# Point mutations in a nanobody directed at a Xenorhabdus virulence-associated protein

The target was a virulence-associated protein from Xenorhabdus, with the sequence: MTKRMPPHPECYISEEMVHLNMSLKELAQAMDVSPSTIWQLVEGRVAVTPAMAVRLSIALGSTAEMWLRLQEAYTAAIEK

The starting nanobody, numbered sequentially and not by an antibody scheme, was: QVQLQESGGGLVQPGGSLRLSCAASGRTENLYAQSWFRQAPGKEREFVAVAYVRIRDTFYADSVQGRFTVSRDDAKNTVYLQMNSLKPEDTAVYYCAIRLSGSPSREYRYWGQGTQVTVSA

A model of the two together, with the target as the first chain:
Amino acid sequence: MTKRMPPHPECYISEEMVHLNMSLKELAQAMDVSPSTIWQLVEGRVAVTPAMAVRLSIALGSTAEMWLRLQEAYTAAIEK
Amino acid sequence: QVQLQESGGGLVQPGGSLRLSCAASGRTENLYAQSWFRQAPGKEREFVAVAYVRIRDTFYADSVQGRFTVSRDDAKNTVYLQMNSLKPEDTAVYYCAIRLSGSPSREYRYWGQGTQVTVSA
Repeated sequence: MTKRMPPHPECYISEEMVHLNMSLKELAQAMDVSPSTIWQLVEGRVAVTPAMAVRLSIALGSTAEMWLRLQEAYTAAIEK
Repeated sequence: QVQLQESGGGLVQPGGSLRLSCAASGRTENLYAQSWFRQAPGKEREFVAVAYVRIRDTFYADSVQGRFTVSRDDAKNTVYLQMNSLKPEDTAVYYCAIRLSGSPSREYRYWGQGTQVTVSA
């Protein structure tokens, strides 16, 4: 049975931005990061770090642990 | 399954303007992002601008910020790039690319053939 690849964690970021009707600039402001950083996140160019997970939880909700688990699941799947 | 048709390239003097268009057709119901990239001779392809369909936002490379504007006609699934204050450094083949939502990969999978923009005295 083939293991199913989990989605990129950035899929969940994008979906929450749509749900909250939030722009890249608004999320950047809420997270106290540059708009370029948000662009890299939604383009899947960077991983969710512990520091970023804290910022995501403050801006989008849920917990830092949840954001990190999404990243860890994806990372573990691609390392096979 | 998606076709991209670019238009609007040409020859223009420094300081001039051009407007590029890129229409997406085919299976476009999950369109997530339409982007512009460019490649000058002897250089790597570089990002220029993106319009996000569902997020309804845009982002620009630093080199074009304030001079280029990306926009979309949602009904036509067409992205436009208005290029003002053009410089010789903007000379390149400009490519339209799209990304669909719902894919685990966030790579741009569909690319146009490119349209030449030349900024020369």

All structures and effects on binding were computed from predictions of the interface, and none was measured.

1. The Tyr52Phe mutation removed the hydroxyl from a CDR2 tyrosine that lay against target Leu24, Val42 and Glu43 and hydrogen-bonded to the glutamate. Predicted binding was weaker, and the starting sequence remained the working design. The mutant could not be placed reliably on the target, so its contacts offered no explanation, and the decline could not be assigned to the missing hydrogen bond.

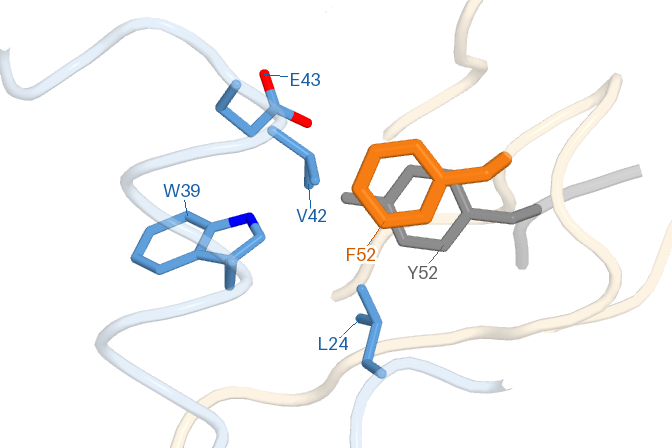
Tyr52Phe beside target Leu24, Trp39, Val42 and Glu43, with the old side chain in gray, the new one in orange and target residues in blue. Throughout, dashed lines are the polar contacts of just the one model drawn; a bond that most other predictions lack is treated as absent in the text.

2. In CDR3, Pro104Leu replaced a proline that only grazed target Pro7 and His8. Predicted binding was essentially unchanged, and the proline was kept. The leucine made an equally marginal contact with target Met5, which suggested that neither side chain buried much surface at this edge of the site.

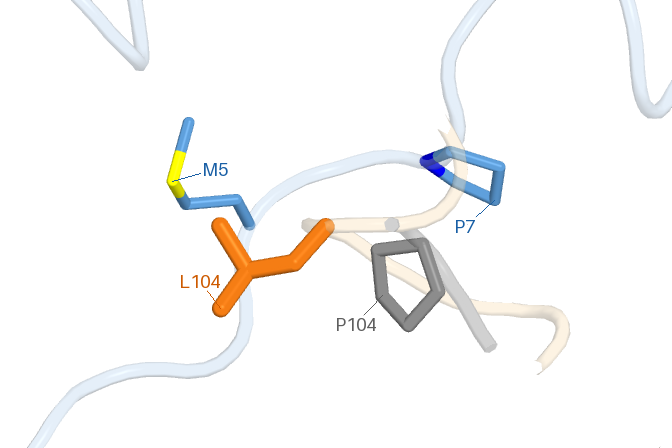
Pro104Leu near target Met5 and Pro7.

3. Arg106Pro exchanged a long, charged CDR3 side chain, in faint contact with target Glu10, Cys11 and Glu43, for a compact ring. The modelled interface improved, and this mutant became the working design. Pro106 settled against target His8, Glu10, Glu43 and Gly44. Elsewhere, binder Pro104 gained a backbone-to-backbone hydrogen bond with target His8 and binder Asp57 a salt bridge with target Lys25, although binder Arg99 lost its packing against target Glu43. Proline restricts the backbone, and it may have held CDR3 in a shape that fitted the target loops.

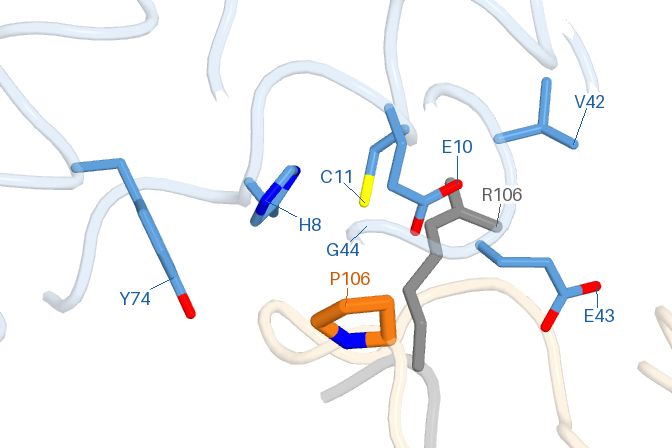
Arg106Pro among target residues including His8, Glu10, Glu43 and Gly44.

4. Tyr52Ala cut back to a methyl group the CDR2 side chain that covered target Leu24, Val42 and Glu43 and hydrogen-bonded to the last of these. The mutation was expected to hurt binding and was discarded. Ala52 touched only target Trp39, which binder Val50 now also met. Binder Ile55 moved from target Met17 to Leu24, and binder Asp57 lost its contact with target Ser23 and its salt bridge to Lys25. The aromatic ring probably both filled this patch and kept its CDR2 neighbours in position.

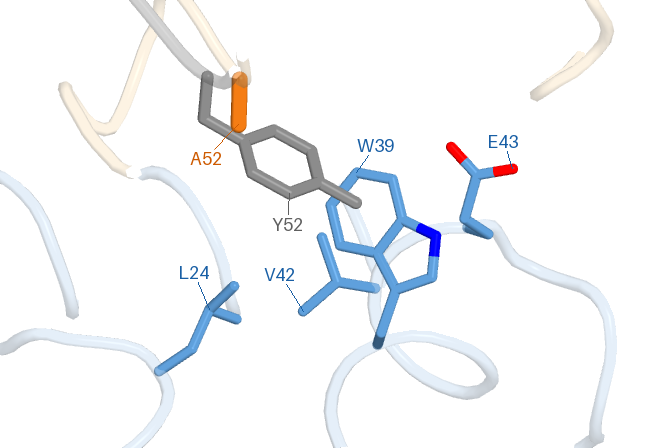
Tyr52Ala with target Leu24, Trp39, Val42 and Glu43.

5. Ala33Ser added a hydroxyl to a CDR1 residue that had no consistent contact with the target. The modelled interface was neither better nor worse, so alanine stayed. Ser33 brushed target Glu43, while the salt bridge between binder Asp57 and target Lys25 disappeared. The serine seemed too distant to form a useful bond, and that salt bridge appeared not to be decisive by itself.

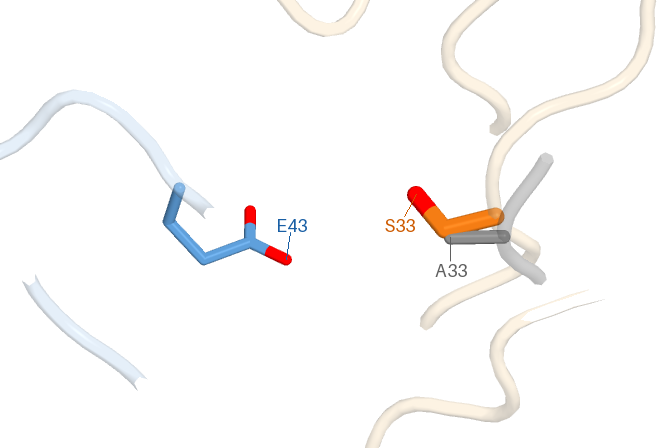
Ala33Ser and target Glu43.

6. Ile55Thr put a shorter, more polar residue at the CDR2 position that rested on target Met17. Predicted binding was much weaker, and isoleucine was retained. In an altered pose, Thr55 lay against target Ser23. Binder Arg54 lost its salt bridge to target Glu15, and binder Tyr52 and Asp57 lost their packing against target Glu43 and Ser23, respectively. New contacts from binder Tyr52, Phe59 and Pro104 to target Trp39, Leu24 and Pro7 did not compensate. Threonine may have been too short to support CDR2 against the target helix carrying Met17.

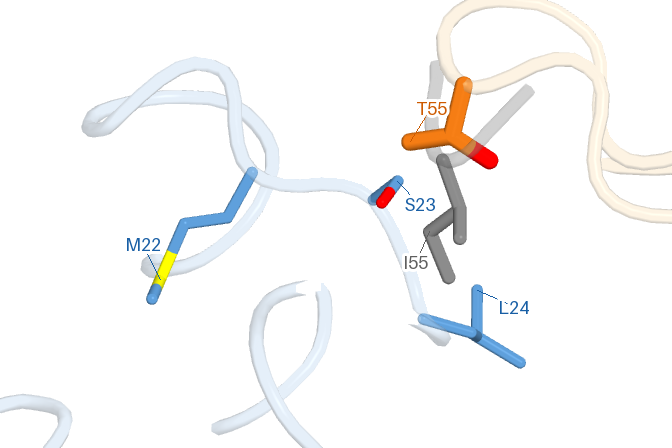
Ile55Thr near target Met22, Ser23 and Leu24, with the old binder superimposed on the new pose.

7. Asp57Asn neutralised a CDR2 aspartate that contacted target Ser23 and Leu24, accepted a hydrogen bond from the Leu24 backbone and paired with Lys25. The modelled interface deteriorated sharply, and the mutation was rejected. Asn57 still touched target Ser23 and Leu24 but made neither polar bond. Target Leu24 now met binder Phe59 in place of Tyr52, and binder Ile55 reached target Val18. Since aspartate and asparagine are nearly the same size, the loss pointed to the carboxylate, which can engage a backbone amide and a lysine at once.

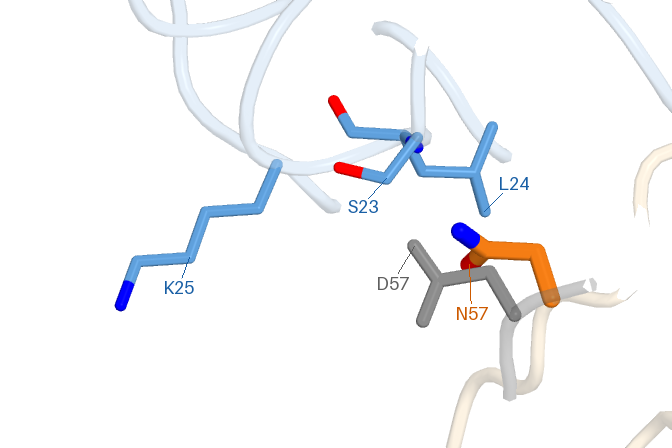
Asp57Asn alongside target Ser23, Leu24 and Lys25.

8. In CDR1, Tyr32Arg substituted a positively charged side chain for a tyrosine that touched and hydrogen-bonded to target Ser14. Predicted binding was much stronger, and the mutation joined Arg106Pro in the working design. Arg32 gave up the serine contacts and formed a salt bridge with target Glu10. A flexible cation apparently suited the acidic side of this target helix better than a neutral aromatic residue did.

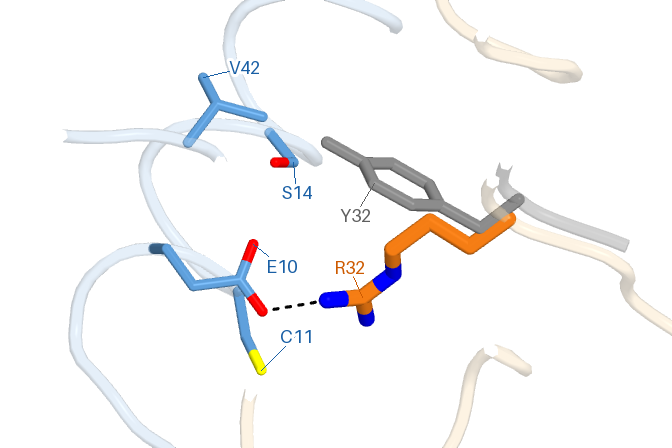
Tyr32Arg with target Glu10, Cys11, Ser14 and Val42.

9. Ile55Leu moved the branch point of the CDR2 side chain, which in the working design now lay against target Ser14 and Met17. No appreciable effect on binding was predicted, and the mutation was not adopted. Leu55 contacted target Met17 and Val18, a little further along the same helix. A residue of equal size and hydrophobicity seemed able to trade one contact for another of similar value.

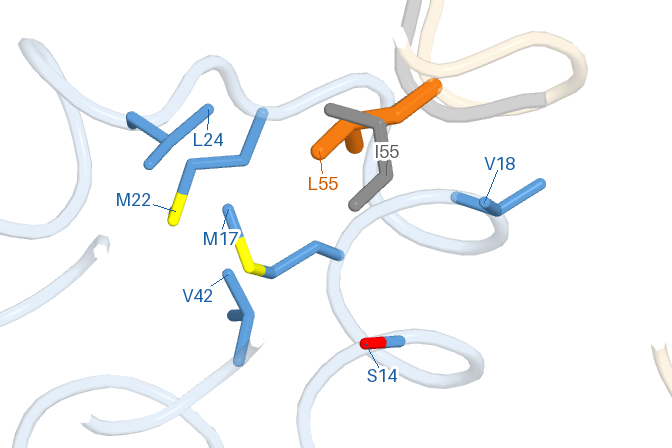
Ile55Leu among target residues including Ser14, Met17 and Val18.

10. Ser103Lys introduced a long, basic side chain at a CDR3 position in only glancing contact with target Cys11. Predicted binding stayed about level, leaving serine in the working design. The lysine likewise just skimmed target Cys11 and formed no salt bridge. Extra positive charge was presumably of little use unless it was directed at an acidic partner.

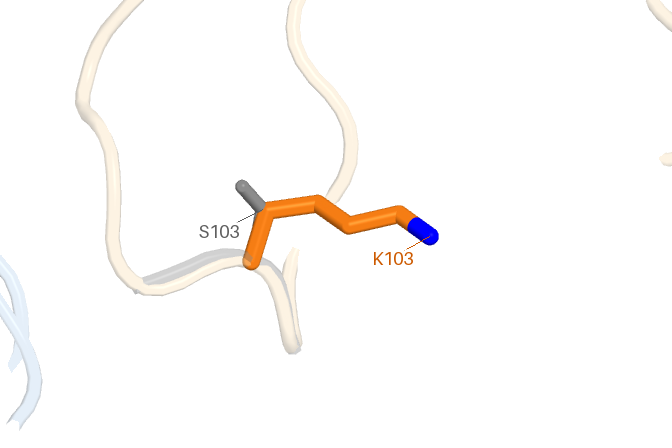
Ser103Lys, with no target residue near enough to be drawn.

11. With Tyr52Glu, an acid took the place of the CDR2 ring that spanned target Leu24, Val42 and Glu43 and hydrogen-bonded to Glu43. Predicted binding was reduced, so tyrosine was kept. Glu52 made none of those interactions and brought its negative charge close to target Glu43, while binder Arg54 lost contact with target Val18. Charge repulsion probably added to the cost of removing the ring, a cost already seen with alanine.

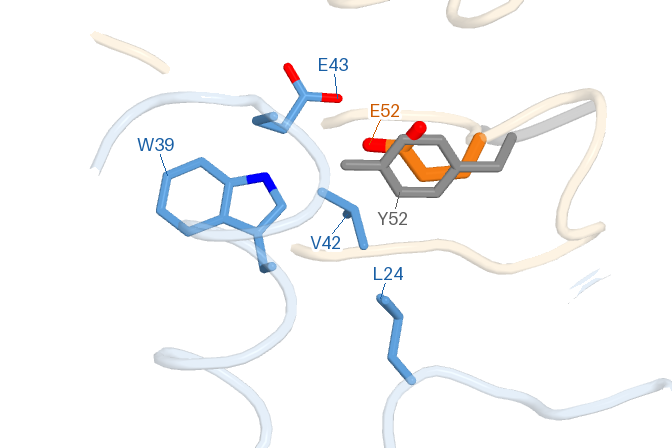
Tyr52Glu beside target Leu24, Trp39, Val42 and Glu43.

12. Pro106Tyr placed a large aromatic residue where the CDR3 proline now sat against target His8 and Gly44. The modelled interface was about as good as before, and proline remained. Tyr106 touched target His8 and Tyr74 and hydrogen-bonded to the latter, and binder Ser105 gained a hydrogen bond to target Glu10. Binder Pro104, however, lost both its contact with target Met5 and its backbone bond to His8. The new interactions appeared roughly to offset those that proline had supported.

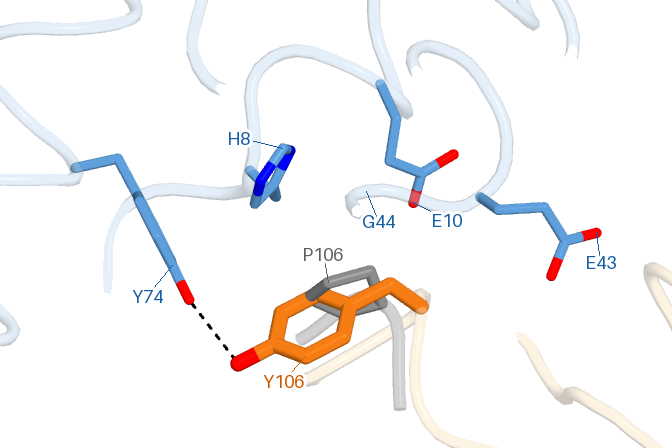
Pro106Tyr with target His8, Glu10, Glu43, Gly44 and Tyr74.

13. Phe59Asn swapped a small amide for the CDR2 phenyl ring that lay among target Leu24, Pro35, Ser36 and Trp39. This was expected to hurt binding severely, and it was not carried forward. Asn59 kept only the contact with target Trp39, and a new hydrogen bond from binder Tyr52 to that tryptophan did not make up the difference. This largely nonpolar patch most likely needed a broad hydrophobic surface to cover it.

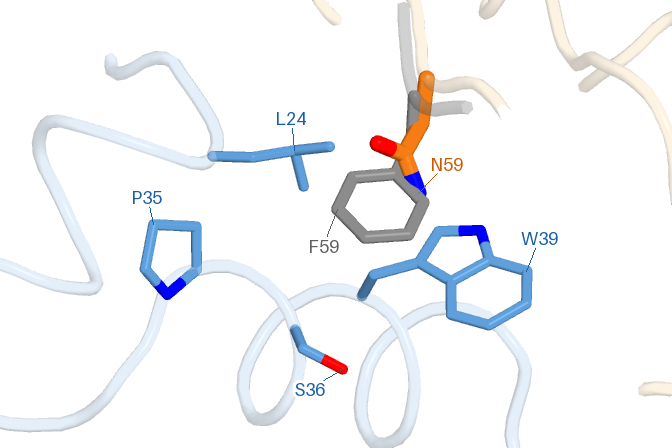
Phe59Asn and target Leu24, Pro35, Ser36 and Trp39.

14. Arg32Lys changed the basic group of the CDR1 residue that formed a salt bridge with target Glu10. Predicted binding was improved, and the working design now carried Lys32 together with Pro106. Lysine made the same salt bridge, so the contacts did not explain the gain. Its smaller charged group may simply have been easier to accommodate beside the target helix.

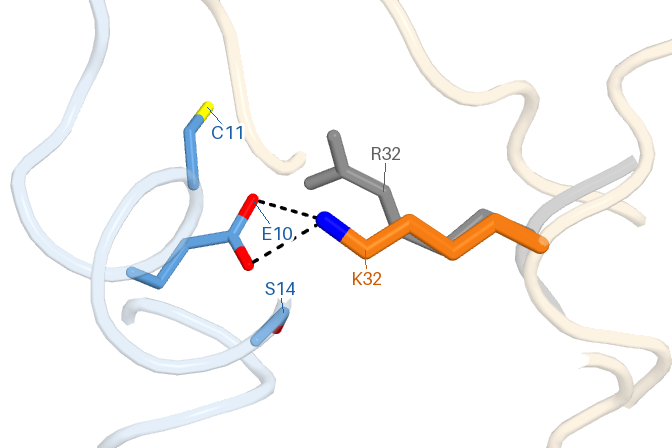
Arg32Lys near target Glu10, Cys11 and Ser14.

15. Ser105Tyr enlarged a CDR3 residue that scarcely reached target Tyr74. The mutation was expected neither to help nor to hurt, and it was set aside. Tyr105 lay against target Met5, in the loop near the amino terminus. That peripheral contact seemed to add little to what the rest of CDR3 already provided.

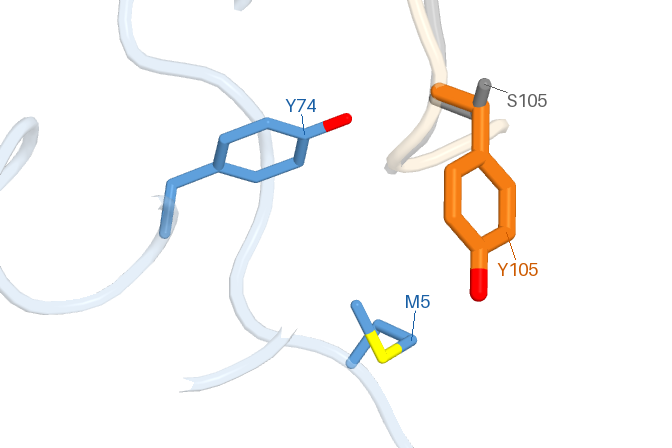
Ser105Tyr with target Met5 and Tyr74.

16. Tyr52Phe was made again, now alongside Lys32 and Pro106, with the tyrosine still covering target Leu24, Val42 and Glu43 and hydrogen-bonding to Glu43. This time predicted binding was essentially unchanged, and tyrosine stayed in the working design. Phe52 preserved the packing and also reached target Trp39, without the hydrogen bond. Set beside the alanine and glutamate mutants, this suggested that the ring mattered more than its hydroxyl. The contrast with the first mutant may have reflected firmer anchoring by CDR1 and CDR3.

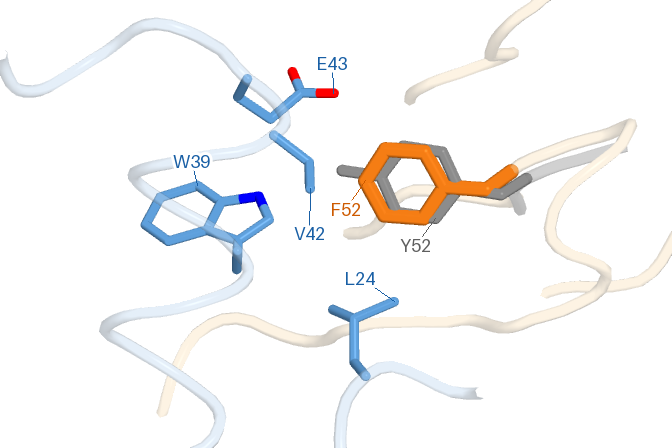
Tyr52Phe in the Lys32 and Pro106 background, beside target Leu24, Trp39, Val42 and Glu43.

17. Tyr108Gly deleted a CDR3 side chain that leaned on target Glu43 and hydrogen-bonded to it. The modelled interface deteriorated, and the mutant was dropped. Gly108 had no persistent contact with the target, although binder Arg109 formed a salt bridge with target Glu43. That ion pair was apparently an incomplete substitute for the tyrosine, and glycine may also have loosened the loop.

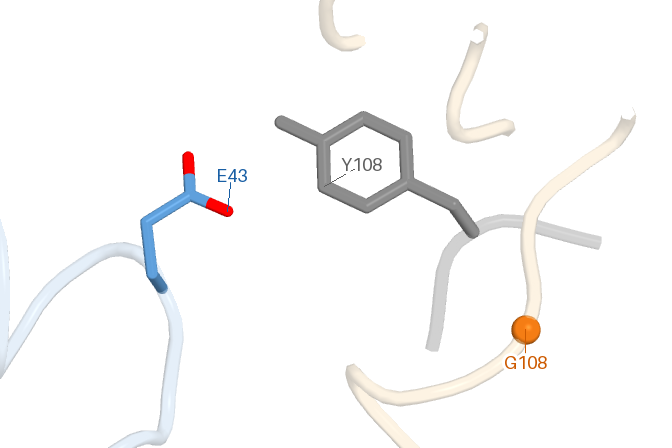
Tyr108Gly next to target Glu43.

18. Ile55Gln brought a longer, polar side chain to the CDR2 position in contact with target Ser14 and Met17. There was little change in predicted binding, and isoleucine was retained. Gln55 rested on target Val18. Because glutamine and leucine were both tolerated whereas threonine was not, the ability to reach this helix seemed more important than strict hydrophobicity.

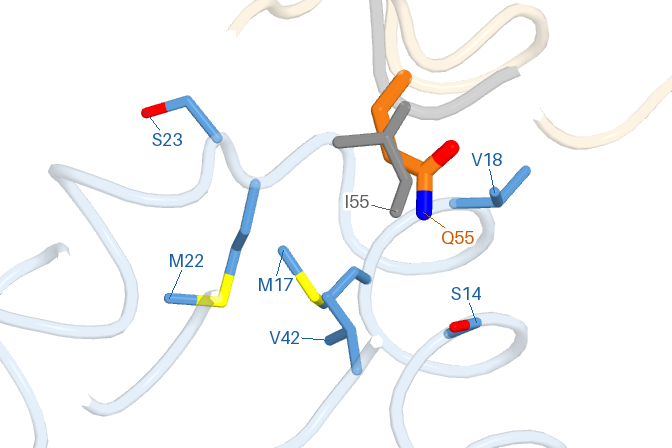
Ile55Gln among target residues including Ser14, Met17 and Val18.

19. Pro106Leu put a flexible aliphatic side chain in place of the CDR3 ring that met target His8 and Gly44. Predicted binding was greatly reduced, and proline was kept. Leu106 touched only target His8, and the backbone bond between binder Pro104 and that histidine was lost, although binder Lys32 gained a hydrogen bond to target Ser14. Like tyrosine, leucine probably failed to preserve the loop shape set by proline, but it lacked the compensating interactions that tyrosine made with target Tyr74.

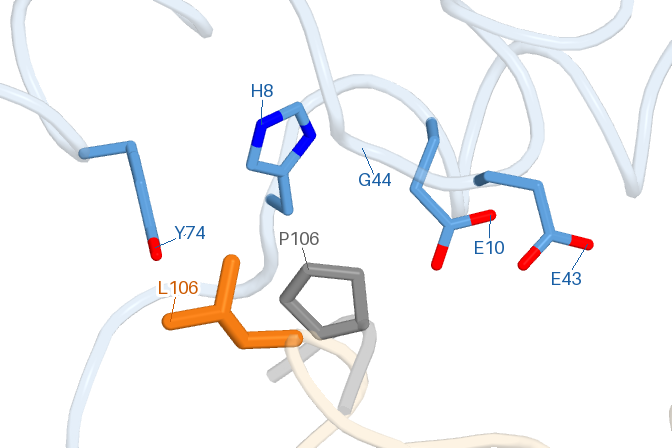
Pro106Leu with target His8, Glu10, Glu43, Gly44 and Tyr74.

The best design overall was mutant 14, which differed from the starting nanobody by Arg106Pro and Tyr32Lys, the latter reached by way of arginine. Its predicted binding was much stronger than at the start, and its interface was modelled with confidence.

Its sequence was: QVQLQESGGGLVQPGGSLRLSCAASGRTENLKAQSWFRQAPGKEREFVAVAYVRIRDTFYADSVQGRFTVSRDDAKNTVYLQMNSLKPEDTAVYYCAIRLSGSPSPEYRYWGQGTQVTVSA

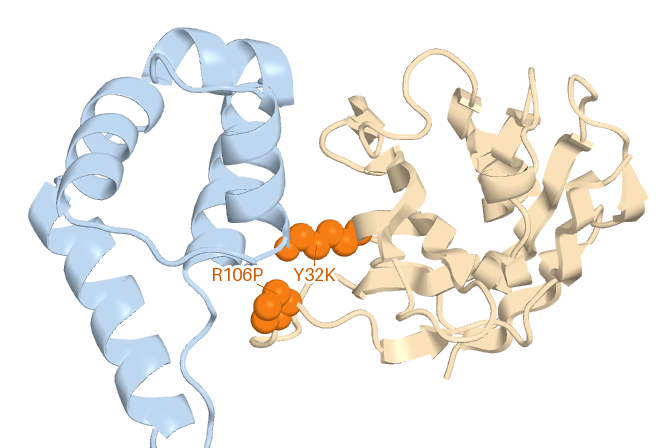
The whole final complex, with the target in pale blue, the binder in pale orange and the side chains that differ from the start as orange spheres.

The predictions favored a binder that met the target's acidic residues with well-placed positive charges. At binder position 32 this meant a basic residue paired with target Glu10, preferably lysine. In the final model, binder Arg99 also formed salt bridges with target Glu10 and Glu43, and binder Arg54 with target Glu15, although neither arginine was mutated. The opposite charge was favored at binder position 57, where aspartate engaged target Lys25 and the Leu24 backbone.

Aromatic residues carried much of the modelled packing. The binder fared best with a ring at position 52 over target Leu24, Val42 and Glu43, tyrosine being the safer choice, with phenylalanine at 59 on the patch around target Trp39, and with tyrosine at 108 against target Glu43. Binder position 55 needed enough reach to meet the target helix bearing Met17 and Val18, which isoleucine, leucine and glutamine all had. Proline was favored at binder position 106, where it accompanied a backbone bond from CDR3 to target His8, although tyrosine did about as well through other contacts.

The binder residues to avoid, according to the predictions, were alanine or glutamate at 52, threonine at 55, asparagine at 57 or 59, leucine or arginine at 106, and glycine at 108. The larger side chains tried at binder positions 33 and 103 to 105 offered no predicted advantage.